# Recognition of a Knr4/Smi1-like protein by an antibody Fv

The target is a Knr4/Smi1-like domain-containing protein from Loigolactobacillus: MAKQRQKQLKNKLKNLQRATQERQQRLIKQKPQKVSALAQNLALLSDDEPKSSALETALDVEKVPIVHHPDLLATLRRLIAAQKLTALPNSRLTTTELADLATTLPLPLPRGYQQMLRELGALQGFGYFFAGRNNENVAADLVYLNQAARADFLTEQQAETLLIFAASEQRYLAFSYAQPGPPRIVRGDQQHEAEVAVDFAAFVAQLAQ

The starting antibody Fv: VH: QVQLQESGPGLVKPSETLSLTCTVSGFTSLWDHDHWVRQAPGKGLEWLGVISSSGKTKYNTPFTSRLTISVDTSKNQFSLKLSSVTAADTAVYYCARDFYGSIDHWGQGTLVTVSS VL: EIVLTQSPDFQSVTPKEKVTITCRASQSVDSYLHWYQQKPDQSPKLLIKHASTLESGIPSRFSGSGSGTDFTLTINSLEAEDAATYYCQQTYTVPLTFGQGTKLEIK

In silico complex, binder last:
Amino acid sequence: MAKQRQKQLKNKLKNLQRATQERQQRLIKQKPQKVSALAQNLALLSDDEPKSSALETALDVEKVPIVHHPDLLATLRRLIAAQKLTALPNSRLTTTELADLATTLPLPLPRGYQQMLRELGALQGFGYFFAGRNNENVAADLVYLNQAARADFLTEQQAETLLIFAASEQRYLAFSYAQPGPPRIVRGDQQHEAEVAVDFAAFVAQLAQ
Amino acid sequence: QVQLQESGPGLVKPSETLSLTCTVSGFTSLWDHDHWVRQAPGKGLEWLGVISSSGKTKYNTPFTSRLTISVDTSKNQFSLKLSSVTAADTAVYYCARDFYGSIDHWGQGTLVTVSS
Amino acid sequence: EIVLTQSPDFQSVTPKEKVTITCRASQSVDSYLHWYQQKPDQSPKLLIKHASTLESGIPSRFSGSGSGTDFTLTINSLEAEDAATYYCQQTYTVPLTFGQGTKLEIK
């Protein structure tokens, strides 16, 4: 019974990945409503901004595009409890630290990932560091990873659309902004990249299988 | 364990090309970069350039016209060619590897003397 | 180009004393500053990475601090084996640059 449901879930995830690739082609010509919401979200993270409900409103707007997936934090907490993920010490970010990070990164950080960094911090597991801000371990540092990859193995086209969020010794994981809507999850190395999930919540659900 | 070893001629005539090879043993990650650094006798360290396993290079400004760094991944080697050498190029040459920016592995160094 | 200026250029020190070496950058290098030790006729060895992180295998008497433009390497209780030349290096921008070095000798 449980094995048959696991197999059915794996097949559903494979079909979702295929549909995402086909949807990517179909959506290329559509207006980028998600980009507009992200641009508004970034504009509200000014250094001069006092404590403001405008920041919370921008975050609420970004929440709408992630509606169709299971509770992201609950899944991450379950993976941590199962010791498949480990939170890095002292890696949780405050709202102010997330705002500062957003002004430094070359592309927007998805809301679900921001929530992970605020509630849980940077994580380690499955052979990856899922990066945040980490002065002691730059392999878990978003600013370093994106600067280093752009200086080295990302093509100019990749540098315009990819935000790296995780690293292993051989591969990276990135949010892809190559098309409108929620950023897709891609996995790559120096030679190849492939979409592996439609969004971060789907990616995390795939890890939990 | 990663180890780097320089090889090449220790004596080069003025105006000729200095050519060195670094052989790397051990694993190369996506985030490793390979460097050439030199040190003239009694002087400090001078960064020459860096290469990635994908072949992207960056050179120190004075060397952009005469320095070439290349990689041969099938042999786990990277190399340095410095053309039109003078006595000012006499130095110990180090190959080195960074991991996430800091150089955690250095070769033993090889002295190259530029002399008639 | 970012110039790194170390101070002092040279220091003669008695064992067990605390030693402080500074590195000043001509512009901010964030935390992308590293410290190396070079003993005579040897290759450089990484001590401190990213301003304050001790490299694996380096004795805990070594520590680093600073960010931006002002950085410090500290040896809390000098050992005779610490006689060497010390270099800072920035990896914030190309060209990568080293400080001019600080030579420590034992009295």

The site on the target centres on a helix that includes Tyr144 and Asp152. Around it lie loops bearing Val138, Phe153, Ser168 to Arg171, and Gln190. The heavy-chain CDRs make most of the contacts, while the light chain reaches Val138 and Tyr144. Numbering is sequential along each chain and follows no antibody scheme.

All structures and binding effects here are computed, not measured. Each round modifies the running best, which is initially the starting Fv.

## 1. Heavy-chain S29D

Heavy-chain Ser29, in CDR-H1, rests against target Glu169. S29D appears to impair predicted binding severely. The variant cannot be placed reliably on the target, perhaps because the new carboxylate would sit beside that of Glu169. Serine stays.

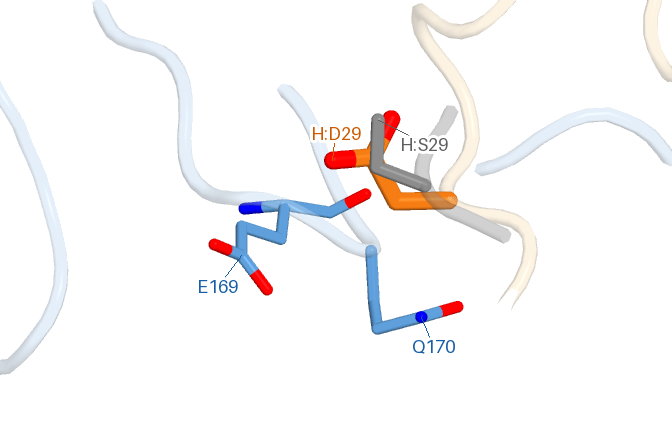
Heavy-chain S29D laid onto the earlier pose, with the old side chain gray, the new one orange, and target Glu169 and Gln170 blue. Throughout, dashed lines are the polar contacts of just the one model drawn; the text goes by what most predictions agree on, which may be fewer bonds.

## 2. Heavy-chain L30N and S52K

Heavy-chain Leu30, in CDR-H1, lies among target Phe153, Gln170, Arg171 and Gln190 and shares a backbone hydrogen bond with Glu169. Heavy-chain Ser52, in CDR-H2, hydrogen-bonds to target Asp152. Here L30N and S52K are examined together. Predicted binding is greatly diminished by them.

No dependable binding orientation emerges. Lost hydrophobic packing or crowding by the long lysine could be responsible, and neither substitution is kept.

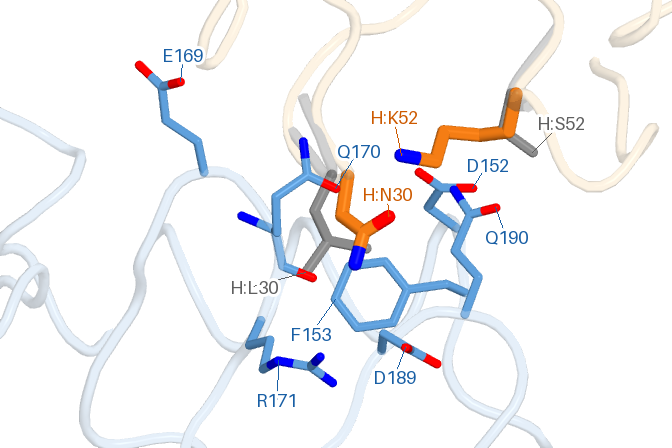
Heavy-chain L30N and S52K laid onto the earlier pose, with target Asp152, Phe153, Glu169 and Gln190.

## 3. Heavy-chain S29M

Methionine replaces heavy-chain Ser29, the neighbour of target Glu169. For the S29M variant, binding is predicted to deteriorate. Methionine still touches Glu169, but the Fv shifts and heavy-chain Phe27 leaves target Gln170. Together with S29D, this suggests that a small, neutral side chain suits the position. Serine is retained.

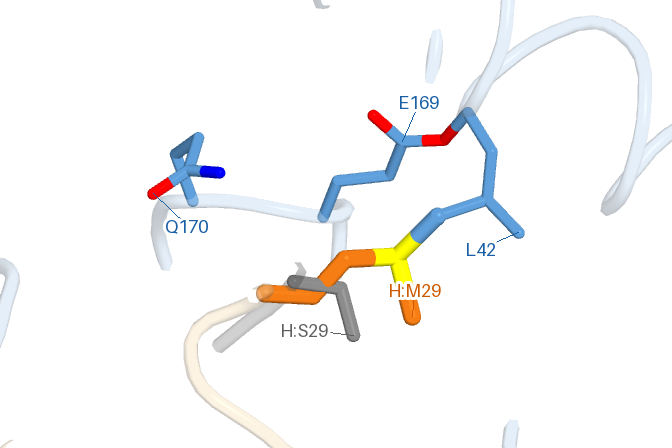
Heavy-chain S29M with target Glu169 and Gln170, the earlier Fv laid onto the new pose.

## 4. Heavy-chain H33R

Heavy-chain His33, in CDR-H1, touches target Asp152 and hydrogen-bonds to it. When H33R is modeled, the complex is greatly stabilized, and the variant becomes the running best.

Arginine forms a salt bridge with Asp152. Unlike histidine, it is reliably charged near neutral pH, which probably explains the gain. The Fv also settles differently: heavy-chain Ser52 now lies against Asp152 and moves its hydrogen bond from that residue's side chain to its backbone. Heavy-chain Ser54 gains a bond to the same backbone, while heavy-chain Lys56 loses its own.

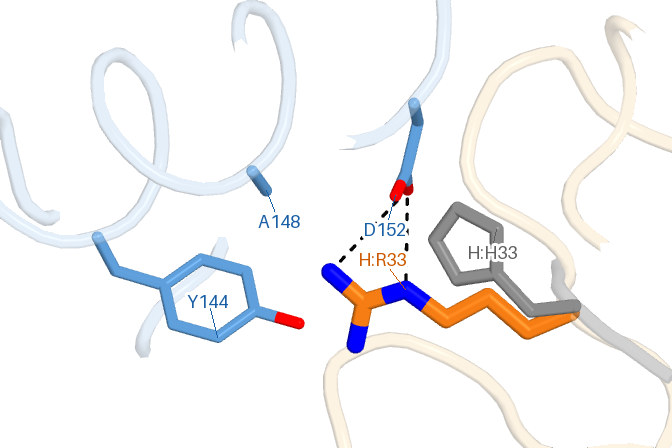
Heavy-chain H33R with target Tyr144, Ala148 and Asp152.

## 5. Heavy-chain G101A

Heavy-chain Gly101, in CDR-H3, hydrogen-bonds through its backbone to target Tyr144. As a variant of the running best, G101A is predicted to be about an equally effective binder. Alanine keeps the bond and adds packing against Tyr144 as the Fv shifts. The methyl group seems to fit without real benefit, so glycine stays.

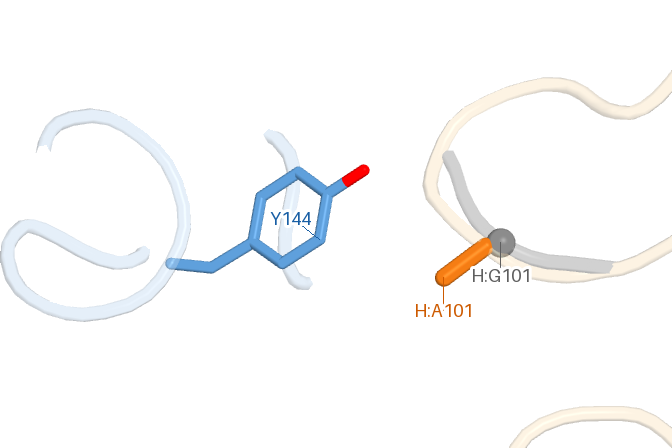
Heavy-chain G101A with target Tyr144, the earlier Fv laid onto the new pose.

## 6. Heavy-chain R33V

Valine replaces heavy-chain Arg33, the salt-bridge partner of target Asp152. R33V appears to weaken predicted binding sharply. Valine makes no lasting contact, and the Fv adopts a different pose. A short hydrocarbon presumably can neither reach the carboxylate nor balance its charge. Arginine is retained.

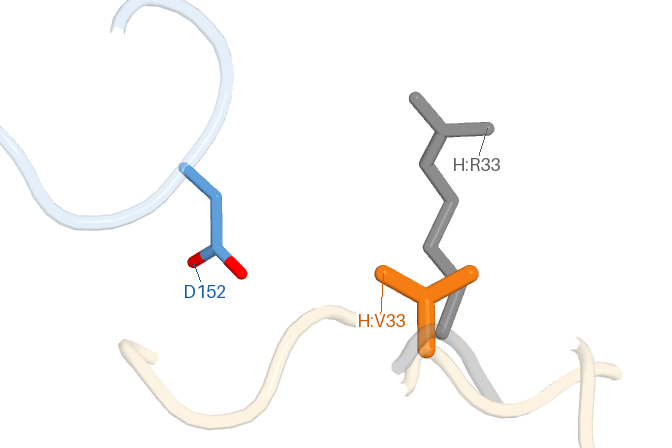
Heavy-chain R33V with target Asp152, the earlier Fv laid onto the new pose.

## 7. Heavy-chain K56H and Y100H

Heavy-chain Lys56, in CDR-H2, lies against target Asp152 and hydrogen-bonds to the Leu154 backbone. Heavy-chain Tyr100, in CDR-H3, covers target Val138, Ala139 and Tyr144. Here K56H and Y100H are examined. Modeled binding is much diminished by the pair, which is discarded.

In a shifted pose, heavy-chain His56 bonds instead to the backbone of target Ala151 and Asp152, His100 keeps the tyrosine's partners, and heavy-chain Trp31 gains contact with target Glu169. The contacts alone do not explain so large a loss. Less positive charge at 56 or a smaller, more polar ring at 100 may contribute.

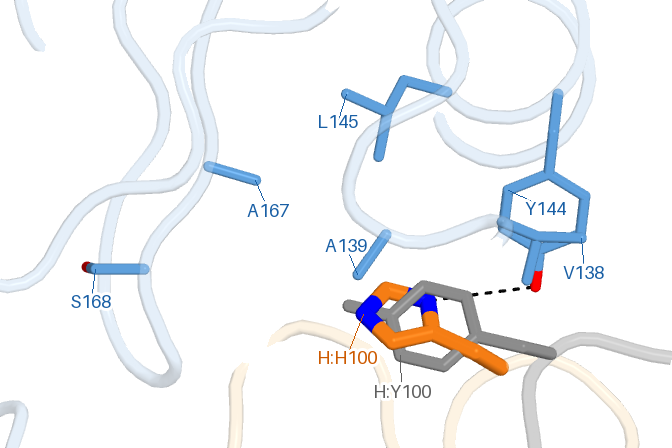
Heavy-chain Y100H with target Val138, Ala139, Tyr144 and Leu145.

## 8. Light-chain Y32N

Light-chain Tyr32, in CDR-L1, leans on target Tyr144. For the Y32N variant, binding is expected to deteriorate. Asparagine finds no consistent partner, the Fv shifts, and heavy-chain Gly101 loses its hydrogen bond to Tyr144. The aromatic ring may help to seat this edge of the interface, and it is kept.

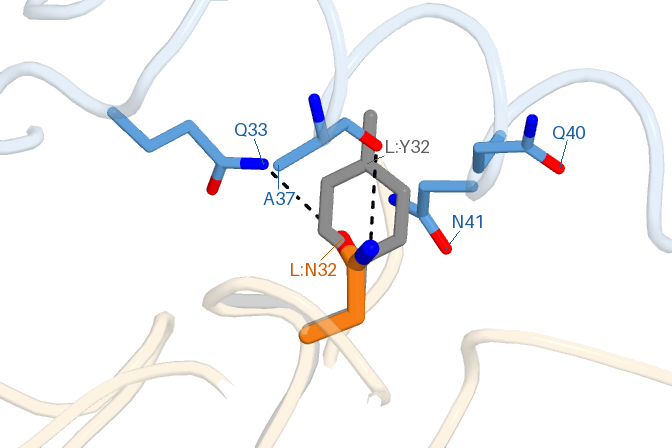
Light-chain Y32N with target Gln33, Ala37, Gln40 and Asn41, the earlier Fv laid onto the new pose.

## 9. Heavy-chain S54D

Heavy-chain Ser54, in CDR-H2, hydrogen-bonds to the backbone of target Asp152 and touches Phe153. When S54D is modeled, the complex is strongly destabilized. Aspartate still meets Phe153, but the hydrogen bond is lost and the Fv shifts. A carboxylate cannot donate a hydrogen bond as a hydroxyl does, and it is probably repelled by Asp152. Serine stays.

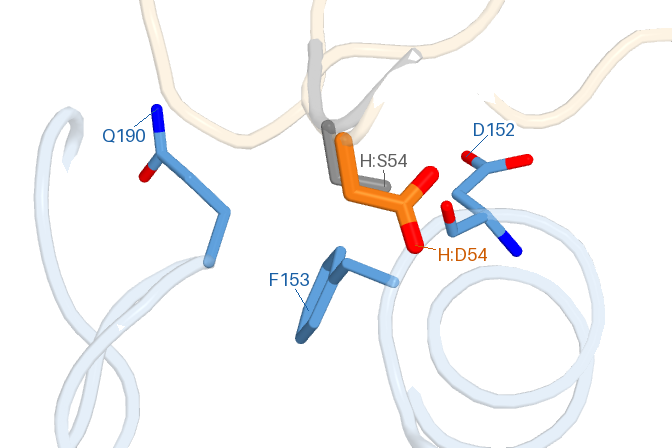
Heavy-chain S54D with target Asp152, Phe153 and Gln190, the earlier Fv laid onto the new pose.

## 10. Heavy-chain L30Y

Heavy-chain Leu30 now sits among target Phe153, Gln170, Arg171, Asp189 and Gln190, its backbone bonded to that of Glu169. As a variant of the running best, L30Y is predicted to be a far weaker binder.

Tyrosine additionally reaches target Tyr172 and hydrogen-bonds to the Asp189 backbone, but the Fv shifts and the bond to Glu169 disappears. Heavy-chain Phe27 also leaves Glu169, and heavy-chain Thr28 loses its backbone bond to target Gln170. The bulky ring probably wins its contacts by displacing CDR-H1. Leucine is retained.

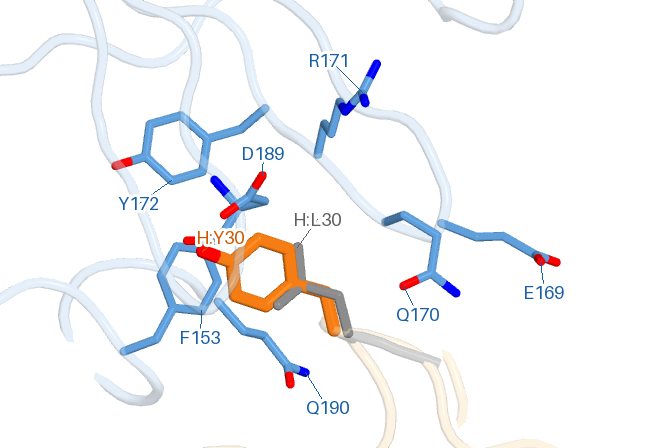
Heavy-chain L30Y with target Phe153, Glu169, Tyr172 and Asp189, the earlier Fv laid onto the new pose.

## 11. Heavy-chain R33N

Asparagine replaces heavy-chain Arg33, which pairs with target Asp152. R33N appears to impair computed binding greatly. Like valine, asparagine holds no steady contact, and the Fv docks differently. Polarity alone seems insufficient: the comparison with histidine, valine and asparagine points to arginine's combination of reach and charge. The running best is unchanged.

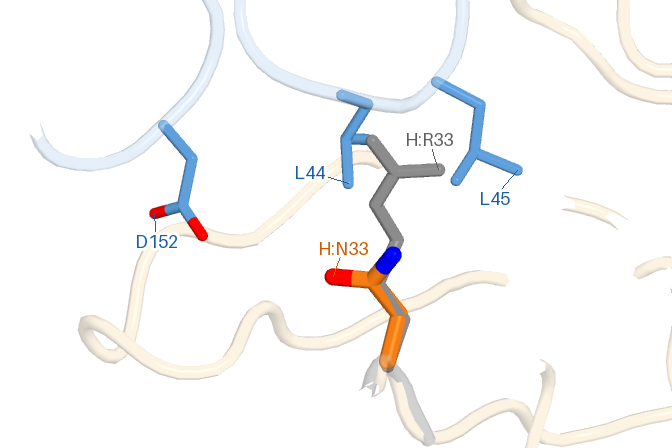
Heavy-chain R33N with target Leu44, Leu45 and Asp152, the earlier Fv laid onto the new pose.

## 12. Heavy-chain K56R and Y100W

Heavy-chain Lys56 meets target Asp152 and the Leu154 backbone, while heavy-chain Tyr100 rests on target Val138, Ala139 and Tyr144. Here K56R and Y100W are examined. Predicted binding is enhanced by them, and both enter the running best.

The Fv shifts, and arginine hydrogen-bonds to the backbone of target Arg150, Ala151 and Leu154 while lying against Asp152 and Phe153. Its guanidinium group plausibly suits the carbonyls exposed where the helix ends. Tryptophan keeps the tyrosine's partners and adds target Leu145, probably burying more nonpolar surface. Neither substitution is tested alone, so the gain belongs to the pair.

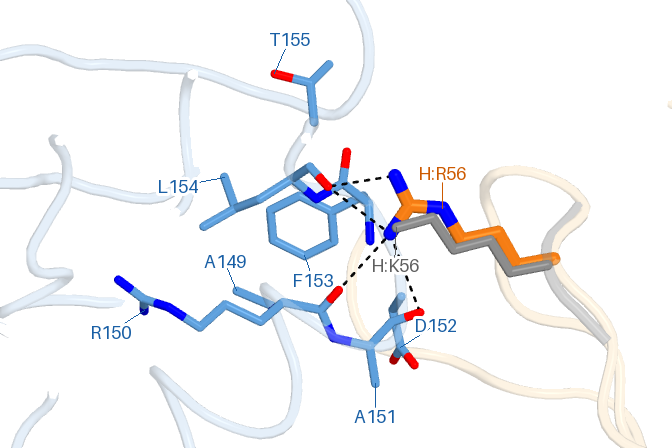
Heavy-chain K56R with target Arg150, Ala151, Asp152, Phe153 and Leu154.

## 13. Heavy-chain G101M and light-chain S31T

Heavy-chain Gly101 bonds through its backbone to target Tyr144, and light-chain Ser31, in CDR-L1, only grazes target Asn135. For the variant with G101M and S31T, binding is predicted to deteriorate steeply.

Methionine touches Tyr144 without the hydrogen bond, and threonine has no regular partner. As the Fv shifts, heavy-chain Leu30 leaves target Asp189 and light-chain His50 leaves target Val138. Methionine's bulk is a plausible cause, although an effect of S31T cannot be excluded. Neither is kept.

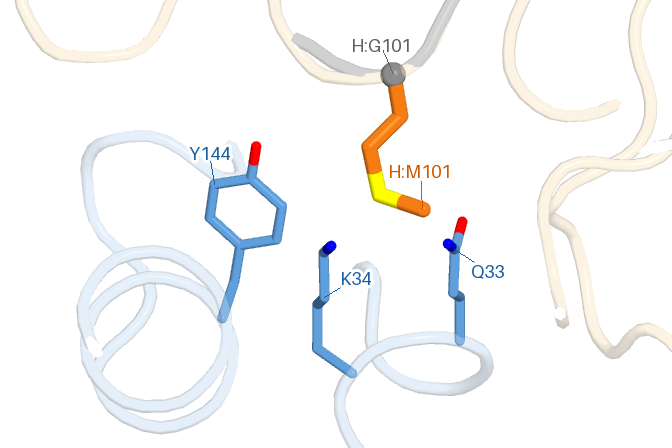
Heavy-chain G101M with target Gln33, Lys34 and Tyr144, the earlier Fv laid onto the new pose.

## 14. Heavy-chain L30I and F99L

Heavy-chain Leu30 lies between target Phe153 and the loops bearing Gln170 and Gln190. Heavy-chain Phe99, in CDR-H3, has no persistent target contact. When L30I and F99L are modeled, the stability of the complex is essentially unaffected.

Isoleucine keeps the backbone bond to target Glu169 and all of leucine's neighbours except Asp189, while heavy-chain Leu99 remains unengaged. Heavy-chain Ser29 gains a hydrogen bond to the Glu169 backbone, and heavy-chain Trp31 trades target Ile164 for Glu169. An aliphatic side chain of the same size seems acceptable at 30, but the running best stands.

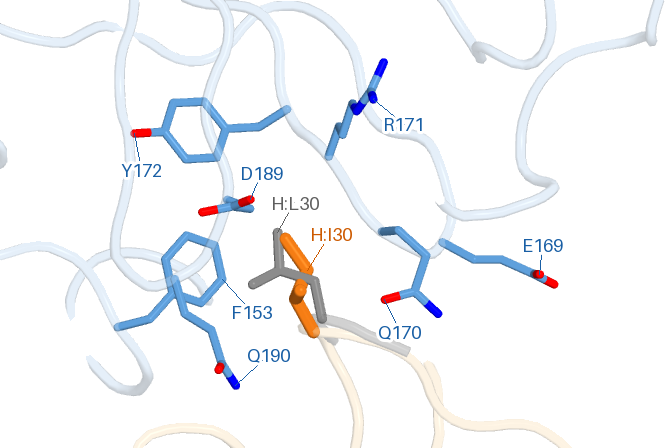
Heavy-chain L30I with target Phe153, Glu169, Gln170, Arg171 and Gln190.

## 15. Heavy-chain G101A

Heavy-chain Gly101, now beside Trp100, still hydrogen-bonds to target Tyr144. As a variant of this running best, G101A is predicted to bind about equally well. Alanine touches Tyr144, but this time the hydrogen bond is lost as the Fv shifts, and heavy-chain Trp31 leaves target Ile164. Loss of that bond is therefore unlikely by itself to explain round 13. Glycine stays.

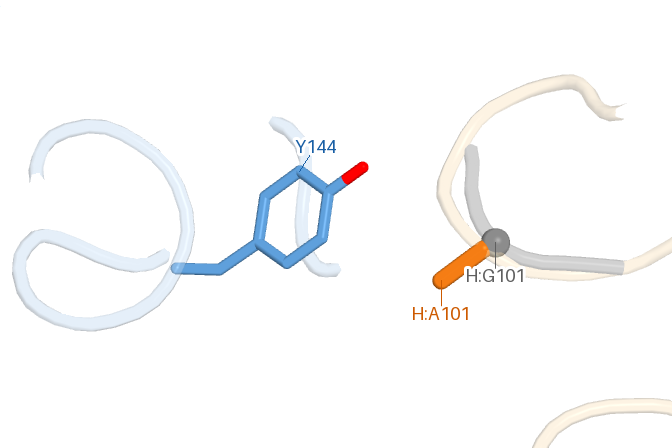
Heavy-chain G101A beside target Tyr144, the earlier Fv laid onto the new pose.

## 16. Heavy-chain L30H and light-chain Y32F

Heavy-chain Leu30 nestles against target Phe153 and the adjoining loops, while light-chain Tyr32 now only brushes target Val138, Tyr144 and Gln147. Together, L30H and Y32F appear to impair predicted binding severely, and both are discarded.

The pose is too uncertain to assign contacts. A poor fit of the polar ring at 30 would agree with the other variants there, but removal of the light-chain hydroxyl may also matter.

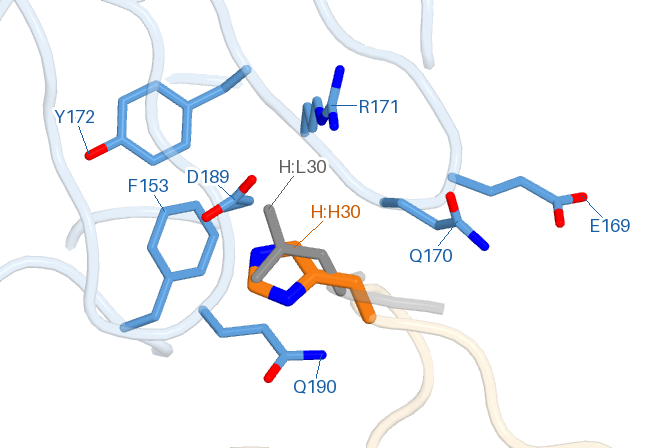
Heavy-chain L30H with target Phe153, Gln170, Arg171, Asp189 and Gln190.

## 17. Heavy-chain W31Q

Heavy-chain Trp31, in CDR-H1, is surrounded by target Leu145, Ala148, Ala149, Phe153, Ile164 and Ala167, and hydrogen-bonds to the Ser168 backbone. Here W31Q is examined. Predicted binding is greatly diminished by it, and no reliable pose is found. Glutamine can donate a hydrogen bond but presumably cannot fill this hydrophobic pocket as the indole does. Tryptophan is retained.

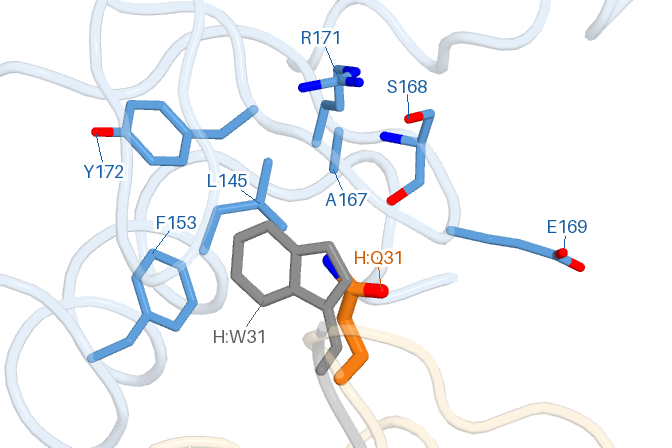
Heavy-chain W31Q laid onto the earlier pose, with target Leu145, Phe153, Ala167 and Ser168.

## The final design

The best design overall comes from round 12 and carries heavy-chain H33R, K56R and Y100W: VH: QVQLQESGPGLVKPSETLSLTCTVSGFTSLWDRDHWVRQAPGKGLEWLGVISSSGRTKYNTPFTSRLTISVDTSKNQFSLKLSSVTAADTAVYYCARDFWGSIDHWGQGTLVTVSS VL: EIVLTQSPDFQSVTPKEKVTITCRASQSVDSYLHWYQQKPDQSPKLLIKHASTLESGIPSRFSGSGSGTDFTLTINSLEAEDAATYYCQQTYTVPLTFGQGTKLEIK

It is predicted to bind far better than the starting Fv, and its interface is modeled with confidence.

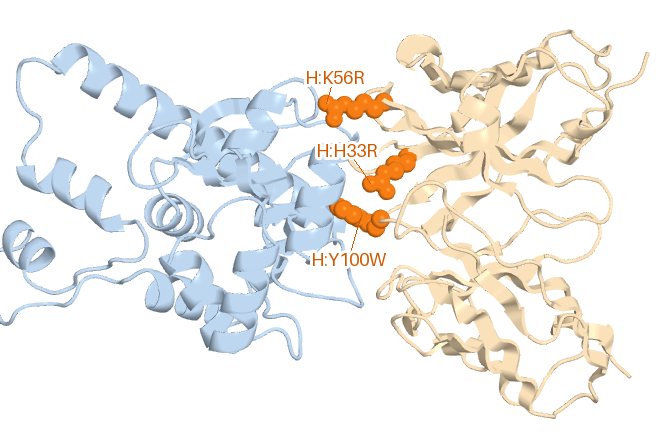
The final complex, with the target pale blue, the Fv pale orange, and side chains that differ from the start as orange spheres.

## What this target wants from a binder

Around target Asp152, the predictions favor positive charge and hydrogen-bond donors. The clearest preference is for heavy-chain Arg33, which forms the salt bridge. Heavy-chain Ser52, Ser54 and Arg56 engage the target backbone near the end of the helix.

On the nonpolar surfaces, they favor side chains matched to the available space. Heavy-chain Trp31 occupies the pocket by target Leu145 and Phe153, and leucine or isoleucine at heavy-chain 30 preserves the backbone bond to target Glu169. Heavy-chain Trp100 covers the patch around target Val138 and Tyr144, although its benefit is seen only together with Arg56. Glycine or alanine suits heavy-chain 101, serine suits heavy-chain 29, and tyrosine is preferred to asparagine at light-chain 32.

The predictions disfavor acidic residues beside target Asp152 or Glu169, short neutral residues at heavy-chain 33, and loss of the indole at heavy-chain 31. Extra bulk is also best avoided at heavy-chain 29 and 30, and possibly 101, where a larger side chain can cost its neighbours their contacts.